A minibinder for a Treponema DUF2764 family protein

The binder covers a mostly helical surface of its target, a DUF2764 family protein from Treponema. Arginines and lysines are scattered among acidic and nonpolar side chains there, with a proline-containing loop on one flank and the C-terminal helix on the other.

Target sequence: MAYYYLVSQLPNISPSEGKSALPMNTEQFREVASRFISEEEKAVLEGLSLVPPMELTSTGSAFLDVWYEKERNLRCALAQIRAQKLKKDSVPLPPGCTADIISAARTAVGMDSPLSAEQFLYEYRLRLLDDLRPLDAFSIDAVYAYGLRLMLIERMRKFEVENGKTSYHKIYDTILDGDK

Starting binder, 69 residues: MSKEELIEFLIDIIYDVMEDPEKAGKALKKAIEENGLDKKEALKKLKKMEKKYFMEPETVKYMKKALKE

Predicted complex (target, then binder):
């Protein structure tokens, strides 16, 4: 497949540079990628999301199916642990909730604040993407992995640093006030 | 960032971090109002997301309730 040219168009993105502008945003990524991929792959790319699809049907990508399964299981674990903490009825965990997912969910729910929980989940999801990284760097799965990583970093970076604080903290301050 | 994109971002972030469905609803309503966004457009976006994505029903229920106030 001709993904070599597409991958060569994709700038490197570092999560550790949270204060600098991204060299590419998600909209630009979708535009560039759409020029090099099939109609079936375009549909998968358009559906690419940090939130797993409602439908359990395969995307046609084993990488994406595993990613969405793990994210779904993480969300189920979070919901169960939160319900238990509130002393409410909870749904049994899916069979695919591995020990690492359950541990991550417990850690996030145990955090002191929503901001700390989101930072932890962001770092966990980045590590998950790195662990799931496709073996072939010039495959369509590598393009999907790049897109998910970009979306995750972009979501976190939508809050720019202003005078030693980030816009992200301003939005979380709004959320914390609603928590009161 | 467009108004529609900001609405989706706020829904996604609050959903990801809030422990309590009712508090998630209150936080979403407050965030929408403080950013000068339209609650009816936020409700429309939330309904689309609920059909497309795997989302915990109790949290979505309270978010919808808060946006209808």

The structures and binding effects described here are a prediction model's presumably sensible estimates, and none has been measured.

At the start, the binder's first helix sets Phe9, Ile13 and Val17 against the target, while its Asp12 and Asp16 pair with target arginines. Its second helix meets the target's C-terminal region, and binder Lys52, Tyr53 and Phe54 follow the target loop from Ser49 to Met54. Each variant is made from, and compared with, the parent sequence, meaning the best binder so far.

Asp16→Trp/Glu34→Tyr is predicted to be severely damaging. In the parent, Asp16 forms salt bridges with target Arg125 and Arg155, and Glu34 hydrogen-bonds to target Thr174. The variant cannot be placed reliably on the target. A bulky, neutral ring may fit poorly among the arginines, though either mutation could be responsible.

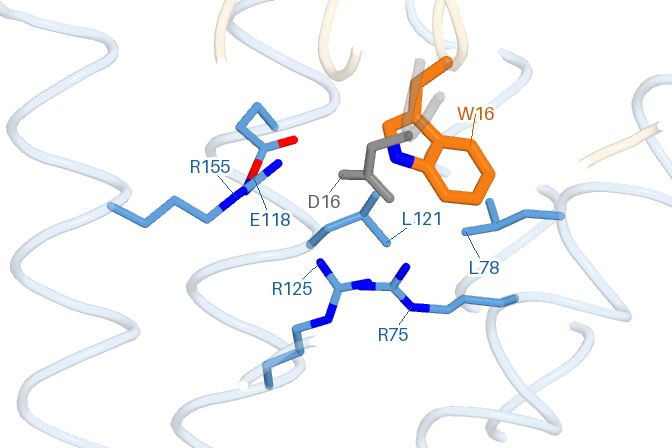
Asp16→Trp near target Glu118, Arg125 and Arg155, with the old side chain gray, the new one orange and target residues blue. Throughout, dashed lines are the polar contacts of just the one model drawn; the text goes by what most predictions agree on, which may be fewer bonds.

For Glu19→Lys/Tyr53→Gln, the predicted effect is strongly negative. Binder Glu19 normally pairs with target Lys85 and lies against target Arg82, while Tyr53 rests on target Ser49 and Val51. No dependable complex emerges, plausibly because lysine brings positive charge to a basic patch, glutamine gives up the ring's packing, or both.

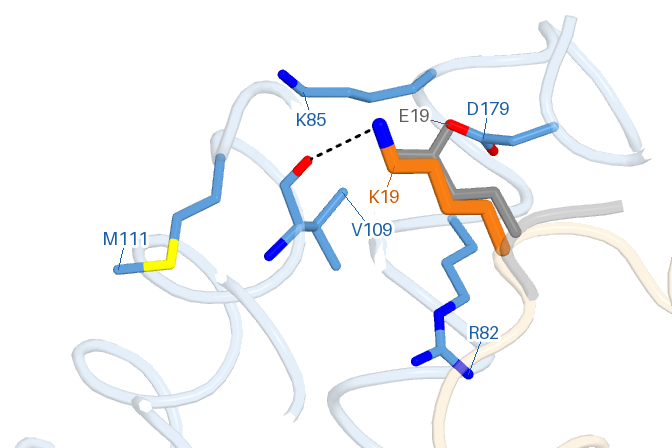
Glu19→Lys with target Arg82, Lys85 and Val109.

Asp16→Arg/Glu19→Ser is predicted to be very damaging. It removes the carboxylates that pair with target Arg125, Arg155 and Lys85, and the binder's position becomes uncertain. Lost charge complementarity is a likely cause.

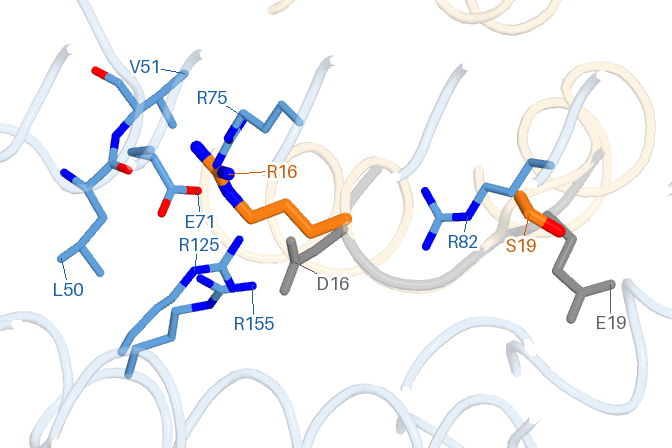
Asp16→Arg/Glu19→Ser laid onto the parent's pose, with target Arg75, Arg82, Arg125 and Arg155.

Phe9→Tyr/Glu34→Gln is predicted to be tolerated, without improving on the parent. Binder Tyr9 retains packing against target Arg155, Phe159 and Ile171 and adds a hydrogen bond to that arginine's backbone. Gln34 only grazes target Thr174, where glutamate makes a hydrogen bond. The changes may offset each other or both be minor, and neither is kept.

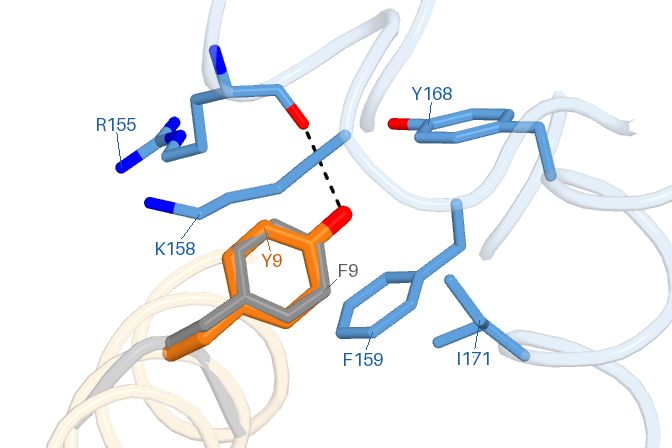
Phe9→Tyr among target Arg155, Lys158, Phe159 and Ile171.

Tyr53→Ile has a negative predicted effect. With the tyrosine that covers target Ser49 and Val51 replaced, the model finds no convincing arrangement. Hydrophobic character alone seems insufficient here, perhaps because a short, branched side chain cannot lie along the loop as a ring does.

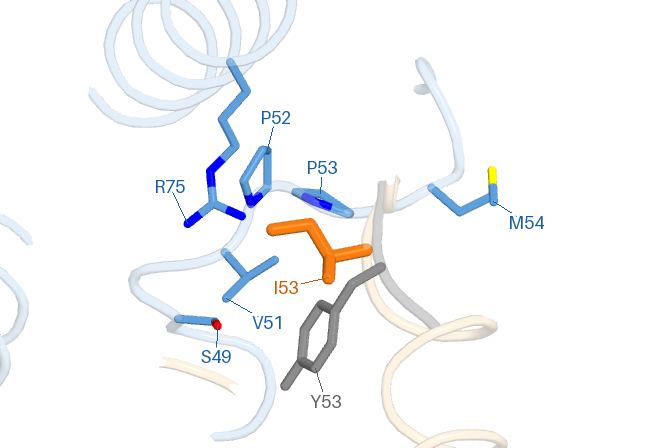
Tyr53→Ile superimposed on the parent's pose, beside target Ser49, Val51 and Pro52.

Tyr15→Asp is predicted to be highly advantageous. The tyrosine only brushes target Arg75 and Arg82, whereas the aspartate forms a salt bridge with Arg75. Binder Met1, Met18 and Glu56 also gain packing against target Tyr168, Gly178 and Ala79, respectively. The benefit probably comes from exchanging an underused ring for a charge that complements the basic surface. This variant becomes the parent sequence.

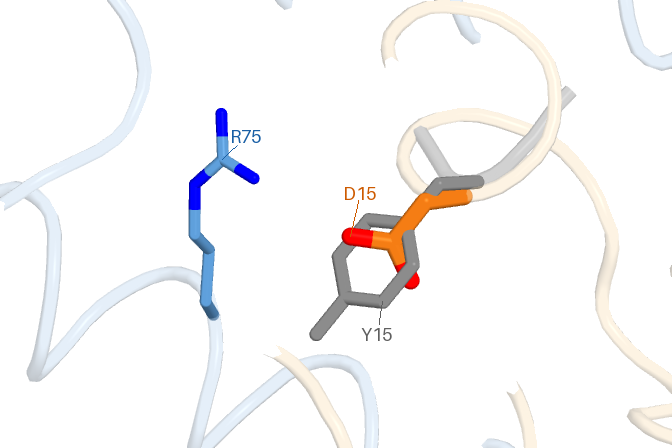
Tyr15→Asp beside target Arg75.

The predicted effect of Phe9→Gln/Asp16→Asn is negative. Binder residue 9 leaves its packing against target Arg155, Lys158 and Ile171 and hydrogen-bonds to target Tyr168. Asn16 hydrogen-bonds to target Glu118 and Arg125 but cannot form salt bridges. Removing aspartate's charge from beside the target's Glu71 and Glu118 apparently does not repay the combined losses.

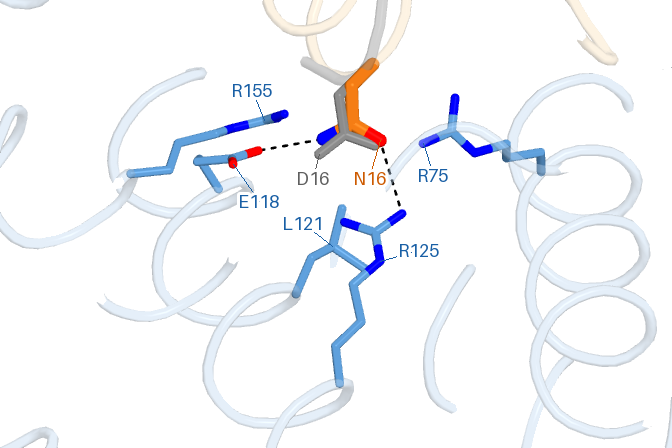
Asp16→Asn with target Glu118, Arg125 and Arg155.

Asp16→Tyr/Glu34→Asp is predicted to be damaging. Tyr16 lies against target Arg75, Leu121 and Arg125 and hydrogen-bonds to target Glu118, Arg125 and Arg155. However, the salt bridges from binder positions 15 and 16 disappear, as does the marginal contact at 34. Neutral contacts may be a poor substitute for ion pairs in this region.

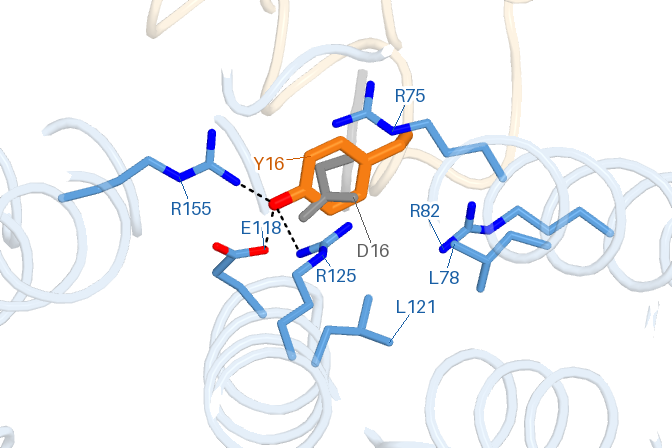
Asp16→Tyr among target Arg75, Glu118, Leu121, Arg125 and Arg155.

Lys51→Leu has a large negative predicted effect. Both side chains make only glancing contact with target Met54, and binder Glu56 loses its packing against target Ala79. These small differences do not explain so large a result.

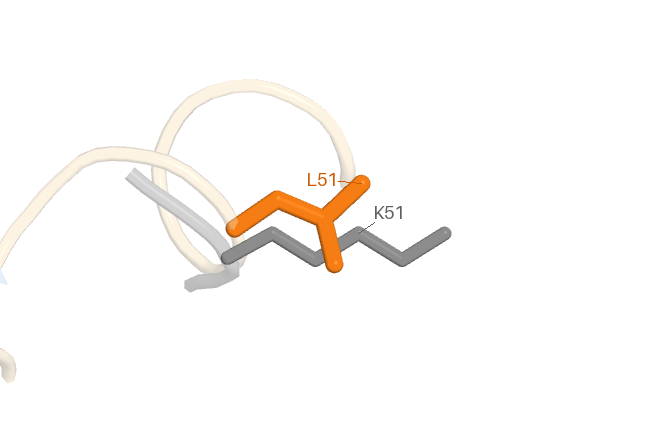
Lys51→Leu, with no target residue near enough to draw.

Lys23→Trp/Phe54→Val is predicted to be severely damaging. The parent's Lys23 scarcely reaches the target's tail, but its Phe54 nestles against target Pro52, Arg72 and Cys76 and shares a backbone hydrogen bond with the proline. The variant has no trustworthy placement. Valine probably underfills the ring's site, although the tryptophan may also contribute.

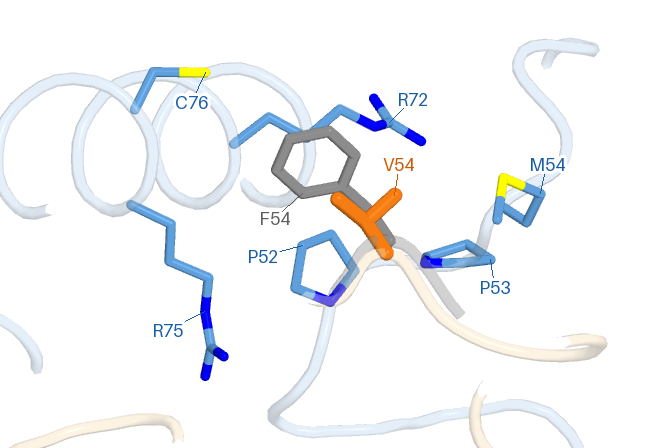
Phe54→Val with target Pro52, Arg72 and Cys76.

With Asp16→Gln/Met18→Gln, the predicted effect is negative. Gln16 offers a hydrogen bond to target Arg125 in place of aspartate's salt bridges, and binder Asp15 loses its pairing with target Arg75. Gln18 gives up methionine's packing against target Gly178. Weakened charge pairing is again a reasonable explanation, though it is not isolated.

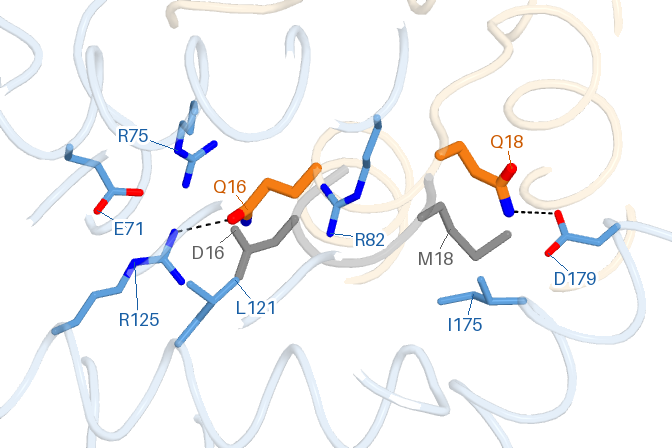
Asp16→Gln/Met18→Gln with target Arg75, Arg125, Ile175 and Asp179.

Leu6→Lys/Met18→Ala is predicted to be advantageous. Binder residue 6 has little contact with target Tyr168 before or after, and Ala18 loses methionine's packing on target Gly178. Elsewhere, binder Val17 gains contact with target Ala117 and Tyr172, and Ala27 with target Thr174, while Ile13 loses it with target Glu118. The smaller alanine may let its neighbors settle differently, but the credit cannot be divided. Both mutations enter the parent sequence.

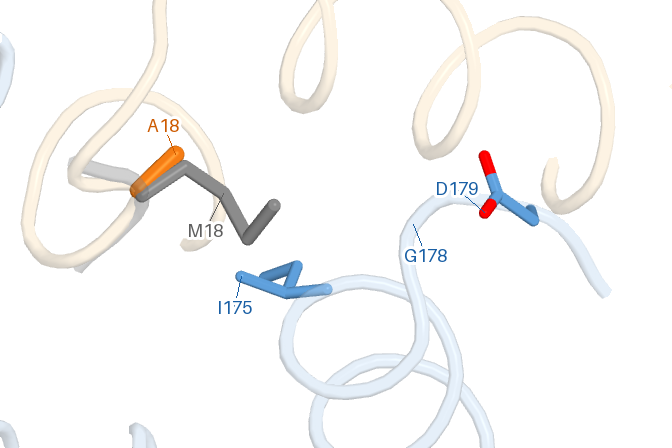
Met18→Ala near target Ile175, Gly178 and Asp179.

Met1→Glu is neutral in its predicted effect. Methionine's packing against target Lys158 and Tyr168 gives way to a salt bridge with the former and a hydrogen bond with the latter. The binder's terminus seems to accept either chemistry, and the parent keeps methionine.

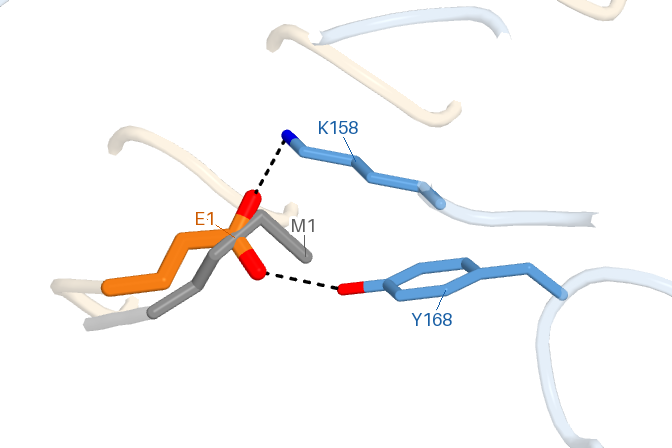
Met1→Glu beside target Lys158 and Tyr168.

Ile13→Glu is predicted to be tolerated, with no net gain. The glutamate preserves packing against target Phe159, pairs with target Arg155 and hydrogen-bonds to target Tyr172. It also approaches the like charge of target Glu118, which may cancel those benefits. The mutation is not carried forward.

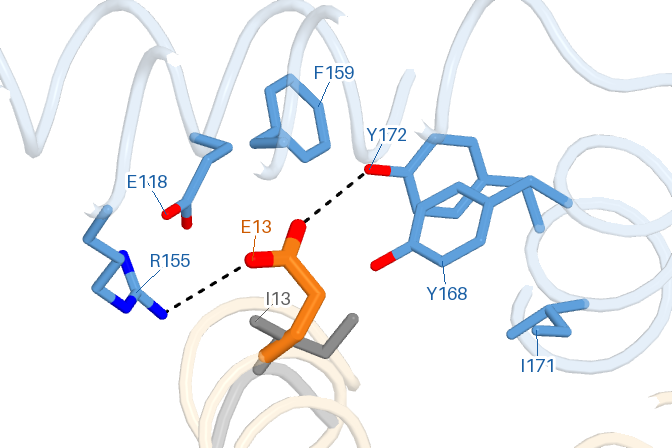
Ile13→Glu among target Glu118, Arg155, Phe159 and Tyr172.

Met1→Trp/Tyr53→Arg has a strongly negative predicted effect. Trp1 keeps contact with target Lys158 but not Tyr168, and Arg53 with target Val51 but not Ser49. Binder Phe9, Leu10 and Val17 also lose packing against the target's C-terminal helix, despite new contacts elsewhere. The earlier isoleucine result makes the loss of Tyr53 a suspect, without clearing the tryptophan.

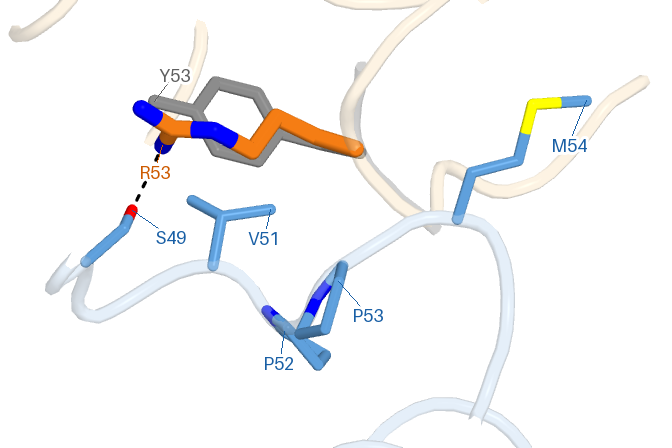
Tyr53→Arg along target Ser49, Val51 and Pro52.

Lys51→Tyr/Lys52→Ile is predicted to be highly damaging. Binder residue 51 still only skims target Met54, and residue 52 keeps its backbone hydrogen bond to it. As with Lys51→Leu, binder Glu56 loses contact with target Ala79. The contacts leave the size of the effect unexplained, though Lys51 might support the binder's own structure.

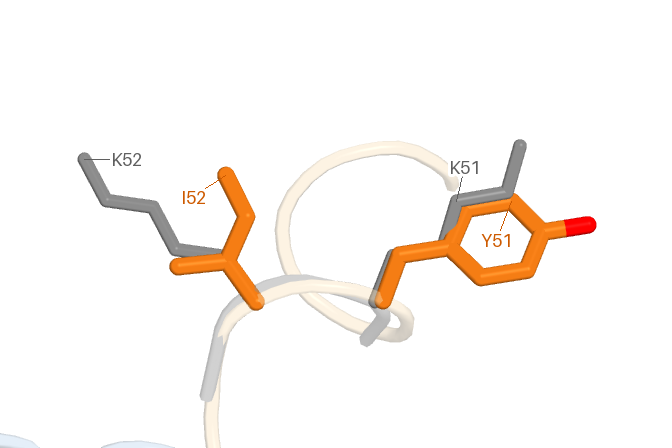
Lys51→Tyr/Lys52→Ile, with no target residue close enough to show.

For Asp12→Ala/Tyr53→Pro, the predicted effect is sharply negative. The parent's Asp12 pairs with target Arg155, and its Tyr53 covers target Ser49 and Val51. Without them, the bound arrangement is uncertain. Beyond these losses, proline may distort the binder loop whose backbone hydrogen-bonds to the target.

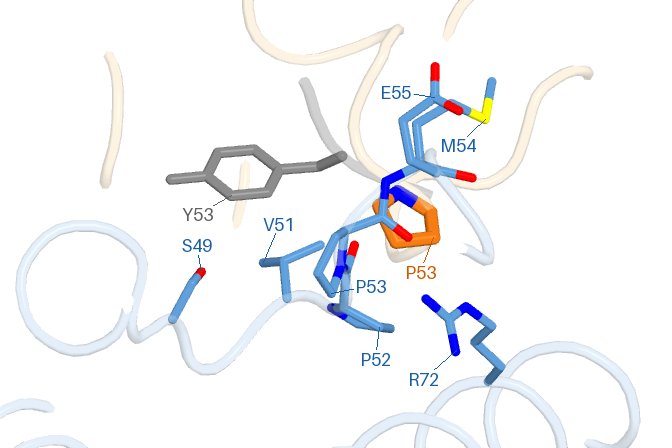
Tyr53→Pro laid onto the parent's pose, near target Ser49, Val51, Pro52 and Met54.

Val17→Ile/Asn35→Glu is predicted to be advantageous. Ile17 retains contact with target Pro114, Glu118 and Tyr172 and trades target Ala117 for Ile175. Binder residue 35, previously without a steady partner, hydrogen-bonds to target Ser167, although it sits near acidic target Glu162. That glutamate now pairs with binder Lys6 and touches binder Phe9. Fuller nonpolar packing and the new polar contacts may both help, and both mutations are kept.

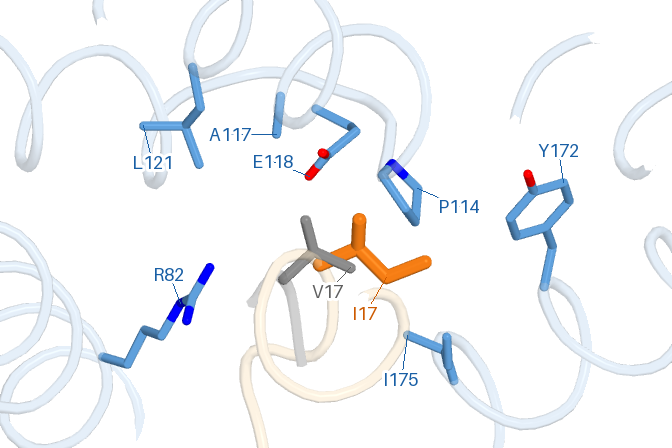
Val17→Ile among target Pro114, Glu118, Tyr172 and Ile175.

The best design overall is Leu6→Lys/Tyr15→Asp/Val17→Ile/Met18→Ala/Asn35→Glu. Relative to the start, the predicted effect is strongly positive, and the interface is modelled with confidence.

Final sequence: MSKEEKIEFLIDIIDDIAEDPEKAGKALKKAIEEEGLDKKEALKKLKKMEKKYFMEPETVKYMKKALKE

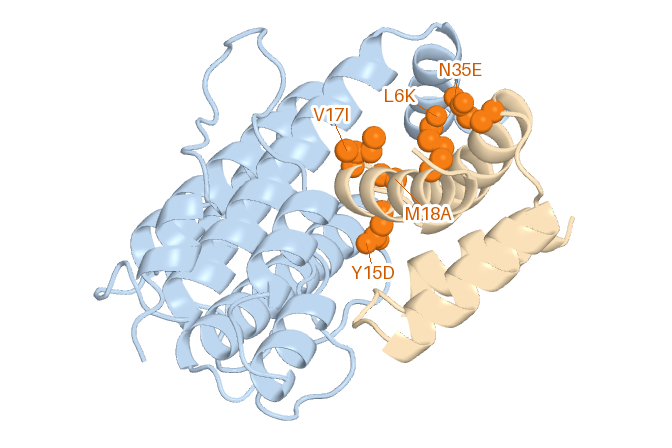
The final complex, with the target pale blue, the binder pale orange and side chains that differ from the start as orange spheres.

The predictions favor acidic side chains facing this target's basic residues: binder Asp12 with target Arg155, Asp15 with target Arg75, Asp16 with target Arg125 and Arg155, and Glu19 with target Lys85. Asp15 has the cleanest support, since it is introduced alone. Every variant that makes position 16 neutral or positive fares worse, although each carries a second mutation.

Beside these charges, the predictions favor nonpolar packing, with an aromatic ring at binder position 9 against target Phe159 and a branched aliphatic side chain at 17 between target Pro114 and Tyr172. Binder Ile17 with Glu35, and Lys6 with Ala18, are supported only as pairs. Binder positions 1 and 13 accept glutamate without benefit.

Along the target loop, the favored binder keeps Tyr53 and Phe54, together with the backbone hydrogen bonds from its residues 52 and 54. The changes to avoid, on these predictions, are neutralizing or reversing the acidic patch, removing the loop's aromatic rings, and making binder Lys51 hydrophobic, however little it appears to touch the target.